Researcher: The target is the ribonuclease P protein component from Planctomycetia.

Target sequence: MTDNRFPPQRRLRSREDFAIFYADHLHAADEVLVLLARRNGRDVTRLGLSVSRKVGNAVERNRWKRRLREVFRQCQADLPPGLDLVIRPRKGAACDYHAIRRSLLPLVRRAARKLQHASK

Starting nanobody, numbered sequentially along its chain: EVQLVESGGGLVQPGGSLRLSCAASGFTDPPPVMAWFRQAPGKEREFVAESFFGGSFSYGASVVGRFTMSRDDSKNTVYLQMNSLRAEDTAVYYCAALYFDDGDYVRLYWGQGTLVTVSS

Modeller: Every structure and binding outcome here is a prediction, and nothing has been measured.

Researcher: The first step is V33I, in the binder's CDR1. What happens?

Modeller: Predicted affinity stays about the same. Val33 only grazes the target's Tyr22 and Leu36, and with isoleucine the binder shifts and the position makes no lasting contact. The starting design remains the parent.

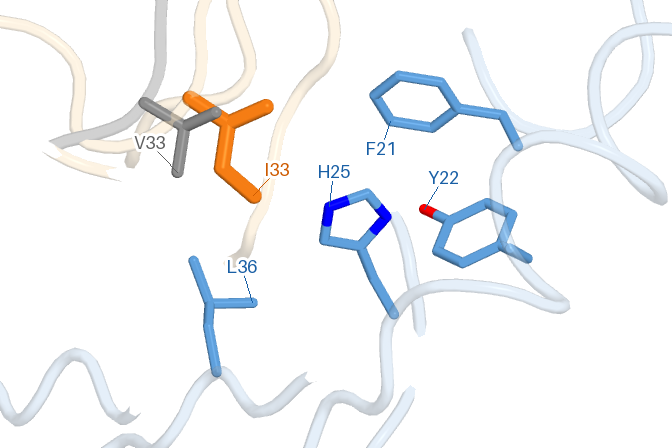
V33I beside target Phe21, Tyr22, His25 and Leu36, with the old side chain gray, the new one orange and target residues blue. Only one of the repeated predictions is pictured each time, with dashes for its possible hydrogen bonds; a bond that most other predictions lack is treated as absent in the text.

Researcher: What about Y109P, in CDR3?

Modeller: It comes out behind in the prediction and is dropped. Tyr109 has no consistent target contact, and the variant cannot be placed reliably, so contacts don't explain the loss. Proline may distort the backbone at the base of the loop.

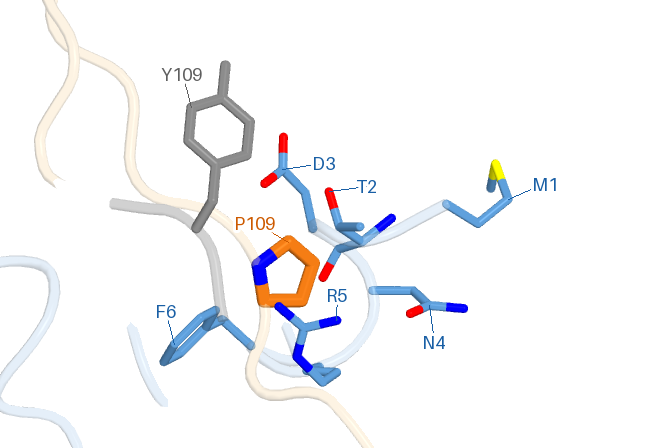
Y109P laid onto the parent's pose, with target residues Met1 to Phe6.

Researcher: And S58Q, in CDR2?

Modeller: This variant is predicted to bind more tightly and becomes the parent. Ser58 has no regular partner, whereas Gln58, in a shifted pose, lies against target Arg38 and hydrogen-bonds to it and to the backbone of Arg39. The longer polar side chain probably spans a gap that serine cannot. Elsewhere, binder Asp102 trades its salt bridge with target Lys54 for a backbone hydrogen bond.

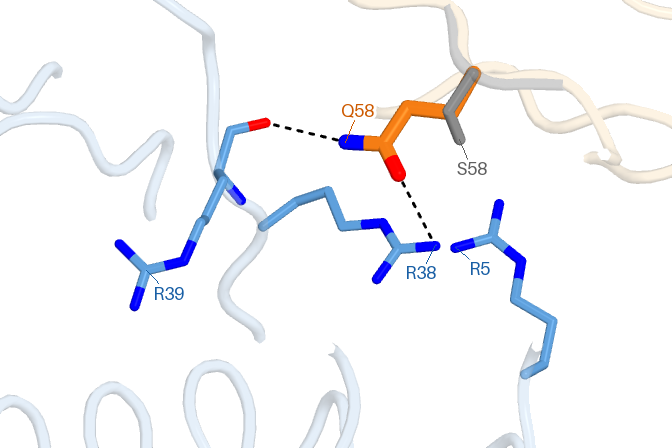
S58Q with target Arg38 and Arg39, the old binder laid onto the new pose.

Researcher: How does F52Y, also in CDR2, compare with that parent?

Modeller: Predicted affinity falls, so Phe52 stays. Its ring rests against the target's Leu36, Ala37, Arg38, Asp84 and Val86, all on strands. Tyrosine loses Leu36 and Ala37 and meets target His25 as the binder moves. The added hydroxyl may be hard to accommodate on this patch.

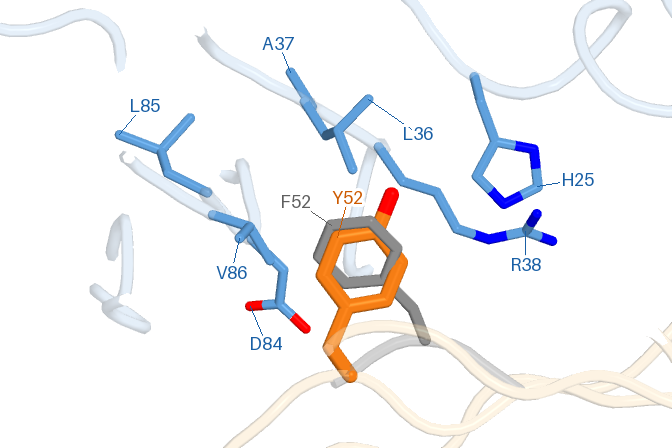
F52Y among target His25, Leu36, Ala37, Arg38, Asp84 and Val86.

Researcher: What does F52H do at the same position?

Modeller: It is predicted to destabilize the complex and is not kept. Histidine hydrogen-bonds to target His25 and Arg38 in an altered pose, but gives up Leu36, Ala37, Asp84 and Val86. The polar bonds apparently fail to repay the lost packing.

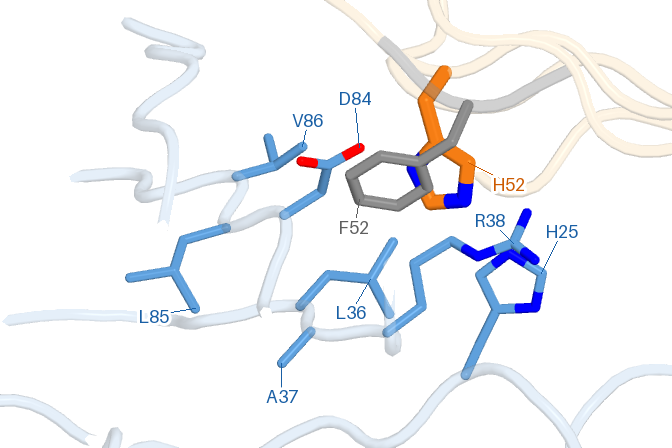
F52H with target His25, Leu36, Arg38, Asp84 and Val86.

Researcher: The next step is L98V, in CDR3.

Modeller: It comes out level in the prediction, and the parent stands. Leu98 touches Tyr22, Ala23 and Leu26 on a helical stretch of the target, while the shorter valine reaches only Leu26. Binder Asp102 regains its salt bridge to target Lys54, which may offset the loss.

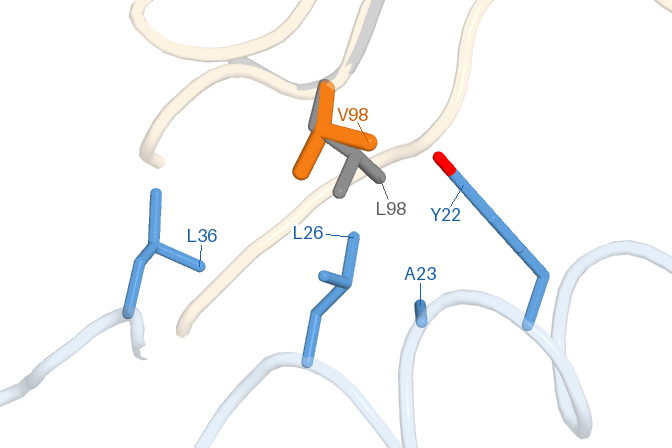
L98V facing target Tyr22, Ala23 and Leu26.

Researcher: And a larger side chain there, L98F?

Modeller: That one is predicted to bind more weakly, so Leu98 is retained. The ring contacts target Phe21 and His25 in place of leucine's partners, the binder moves, and its Glu50 loses a hydrogen bond to target Tyr22. The site seems to suit an aliphatic side chain better than a bulky ring.

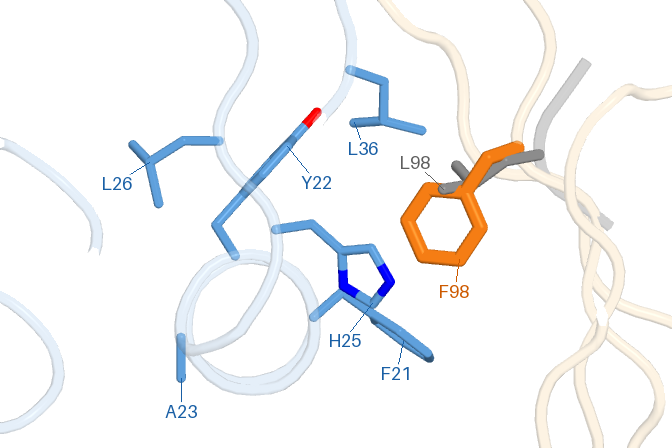
L98F near target Phe21, Tyr22, Ala23, His25 and Leu26.

Researcher: What comes of T28N, in CDR1?

Modeller: Predicted binding is essentially unchanged, and the edit is left out. Thr28 just brushes target Arg53, and asparagine finds no stable partner. Binder Phe100 also loses contact with target Val86. Position 28 appears to contribute little with either residue.

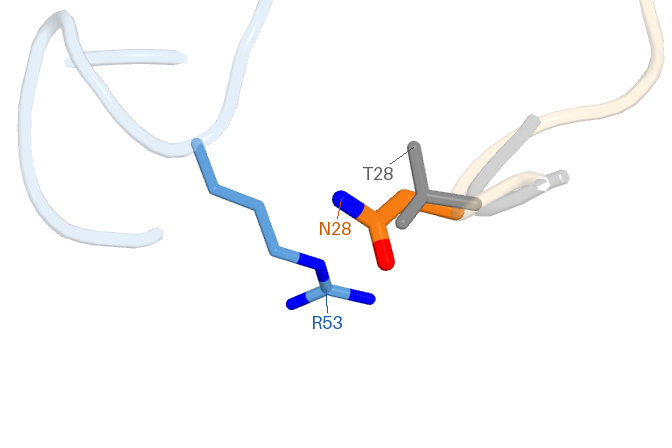
T28N alongside target Arg53.

Researcher: Back in CDR2, how does F52R fare?

Modeller: It falls behind the parent in the prediction and is discarded. Arginine forms a salt bridge with target Asp84, but sits close to the positive Arg38 and loses Leu36, Ala37 and Val86 as the pose changes. Repulsion and lost packing plausibly outweigh the new ion pair.

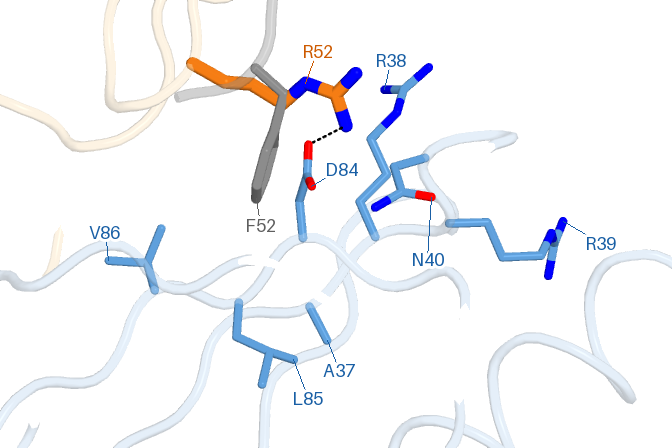
F52R with target Ala37, Arg38, Asp84 and Val86.

Researcher: What about V33P, in CDR1?

Modeller: Predicted affinity drops, and Val33 stays. In this parent, valine lightly touches target Tyr22, Leu26 and Leu36, while proline skims only Leu36. The binder shifts, and its neighbouring Pro32 comes away from target Leu36 and Val86. The cost may lie in loop shape, since proline restricts the backbone as isoleucine does not.

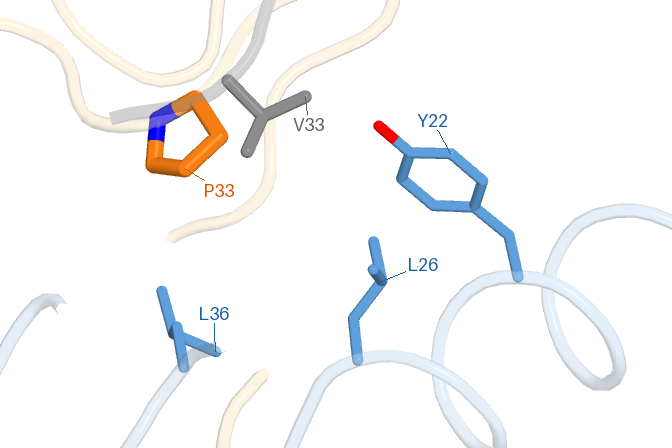
V33P near target Tyr22, Leu26 and Leu36.

Researcher: And P32L, next door?

Modeller: The variant is predicted to bind more weakly and is set aside. Pro32 sits against target Leu36 and Val86, but leucine keeps only Leu36. The binder repositions, losing the hydrogen bond from its Glu50 to target Tyr22. Proline's compact ring may both fit this surface and hold CDR1 in shape.

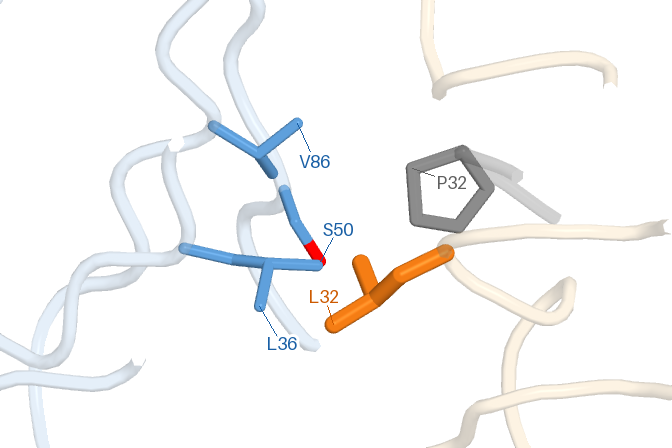
P32L beside target Leu36, Ser50 and Val86.

Researcher: What happens with G55F, in CDR2?

Modeller: Predicted affinity rises, and the edit joins S58Q in the parent. Glycine makes no sustained contact, while the phenyl ring lies against target Arg46, Leu47 and Asp84. As the pose adjusts, binder Ser56 gains a backbone hydrogen bond to target Arg38 and loses its bond to Asp84, and binder Pro32 leaves target Val86. The newly covered surface likely outweighs such losses.

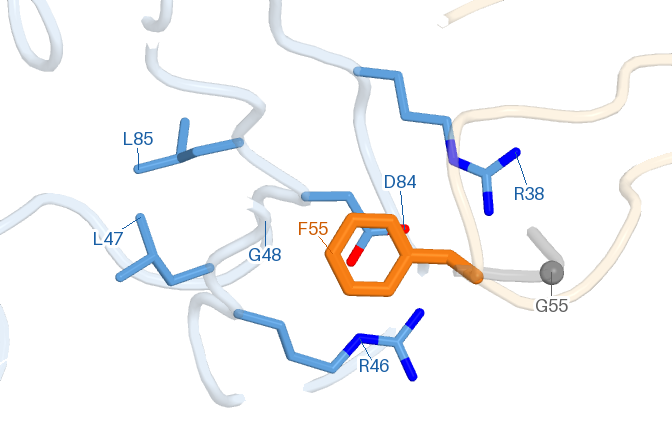
G55F with target Arg46, Leu47, Gly48 and Asp84.

Researcher: How does F55I compare?

Modeller: It comes out behind in the prediction, so Phe55 remains. Isoleucine still touches target Arg46 and Asp84, with Gly48 replacing Leu47. But the binder moves, and its Ser56 and Gln58 lose their backbone-mediated hydrogen bonds to target Arg38 and Arg39. A flat ring may seat CDR2 better than a branched side chain does.

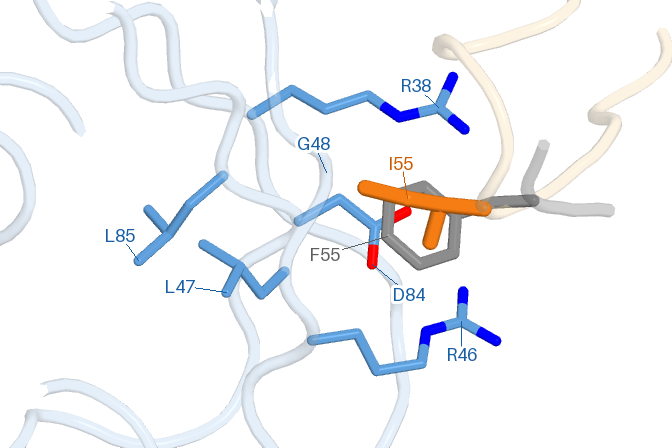
F55I among target Arg46, Leu47, Gly48 and Asp84.

Researcher: What about F52L, an aliphatic residue at that CDR2 position?

Modeller: Weaker binding is predicted, and the parent is unchanged. Leucine holds on to target Asp84 and Val86 but loses Leu36, Ala37 and Arg38. Being hydrophobic seems insufficient without the breadth to span the patch.

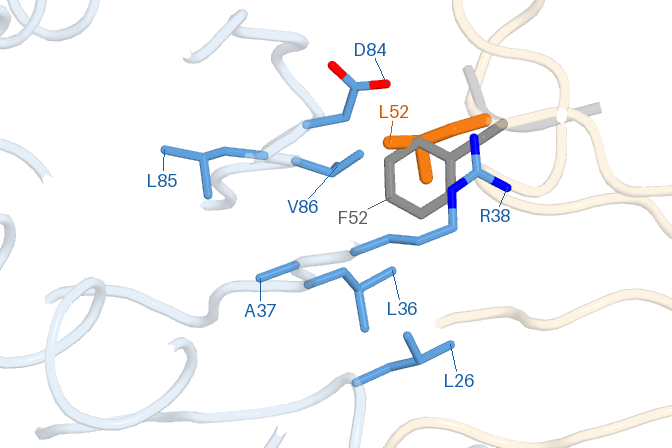
F52L facing target Leu36, Ala37, Arg38, Asp84 and Val86.

Researcher: And F52S?

Modeller: Predicted affinity falls sharply, and the edit is rejected. Phenylalanine's packing gives way to glancing contacts with target His25 and Arg38. The pose changes, and binder Phe53, Ser56 and Gln58 lose contacts too, which suggests that the ring supports the rest of CDR2.

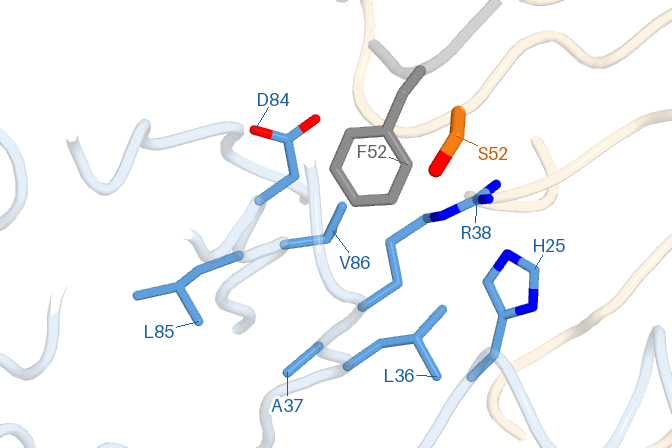
F52S with target His25, Leu36, Arg38, Asp84 and Val86.

Researcher: The next step is D29E, in CDR1. What does it do?

Modeller: It is predicted to stabilize the complex and is carried forward. The parent's Asp29 forms a salt bridge with target Arg53, whereas Glu29 pairs with Arg88. The charge is the same, so the extra methylene presumably allows a better-placed ion pair. Binder Phe100 loses its contact with target Val86 along the way.

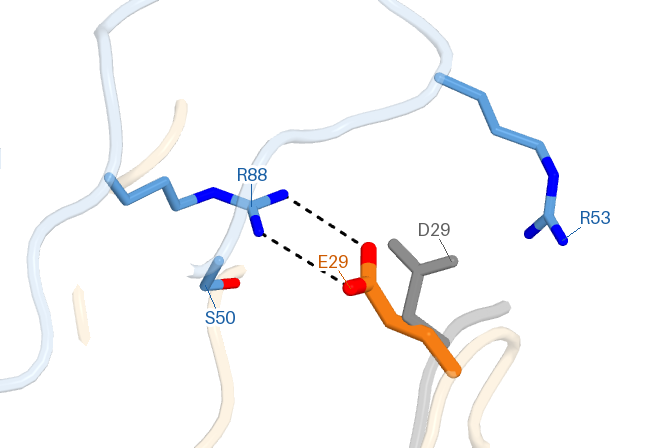
D29E near target Ser50, Arg53 and Arg88.

Researcher: What about S56D, in CDR2?

Modeller: It comes out ahead in the prediction and becomes the parent. Ser56 hydrogen-bonds to target Arg42, while aspartate forms salt bridges with both Arg42 and Arg46 and preserves the backbone hydrogen bond to Arg38. A negative charge complements this cluster of arginines, which probably accounts for the gain.

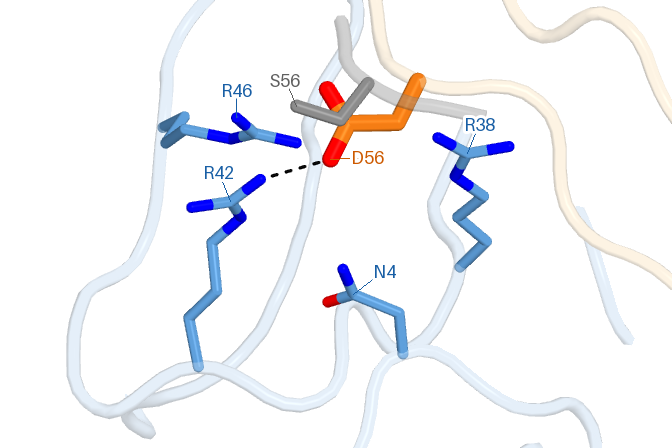
S56D beside target Arg38, Arg42 and Arg46.

Researcher: And F52Q, in the same loop?

Modeller: It is predicted to bind much more weakly and is not adopted. Glutamine hydrogen-bonds to the backbone of target Asp84 and touches Val86, but loses Leu36, Ala37 and Arg38. The binder shifts, and its Phe53 parts from target Gly48 and Val86. A flexible amide looks a poor substitute for the broad nonpolar ring.

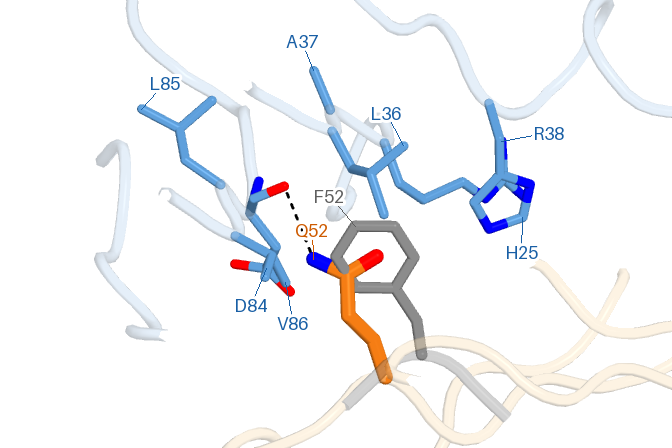
F52Q among target Leu36, Ala37, Arg38, Asp84 and Val86.

Researcher: Which design is best overall?

Modeller: The one carrying D29E, G55F, S56D and S58Q. It is predicted to bind far more tightly than the starting nanobody, and its interface is modelled with confidence.

Final sequence: EVQLVESGGGLVQPGGSLRLSCAASGFTEPPPVMAWFRQAPGKEREFVAESFFGFDFQYGASVVGRFTMSRDDSKNTVYLQMNSLRAEDTAVYYCAALYFDDGDYVRLYWGQGTLVTVSS

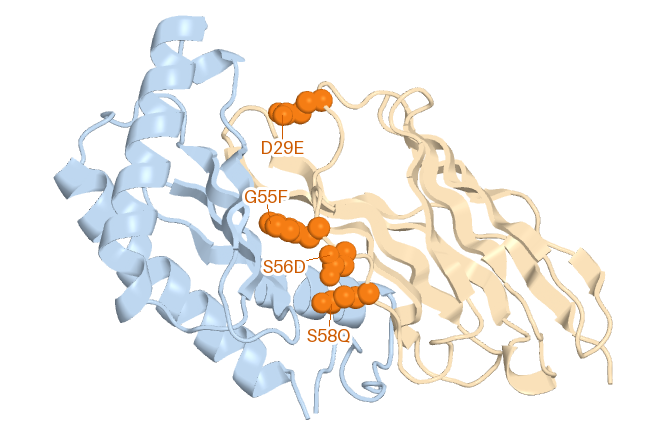
The whole final complex, with the target pale blue, the binder pale orange and the side chains that differ from the start as orange spheres.

Researcher: So what does this target want from a binder?

Modeller: The predictions favor a CDR2 built around Phe52, spread across target Leu36, Ala37, Arg38, Asp84 and Val86. Around it they favor a ring at 55 against target Arg46 and Asp84, an acid at 56 for Arg42 and Arg46, and glutamine at 58 to reach Arg38 and the Arg39 backbone. In CDR1, they prefer glutamate at 29 for target Arg88 and proline at 32 against Leu36.

Binder position 98 takes an aliphatic residue against the target's helical surface, with leucine and valine about equal. The binder's Phe37, Leu108 and Trp110 also cover that region, its Phe100 and Val106 lie on the strands, and its Glu50, Asp102 and Asp104 pair with target Arg38, Lys54 and Arg88 respectively. No step varies these supporting residues, so their importance is inferred from contacts alone.

The predictions argue against replacing Phe52, above all with serine or glutamine, and against phenylalanine at 98, isoleucine at 55, leucine at 32 and proline at 33 or 109. They favor keeping the central packing intact while adding packing, hydrogen bonds and negative charge within reach of the target's arginines.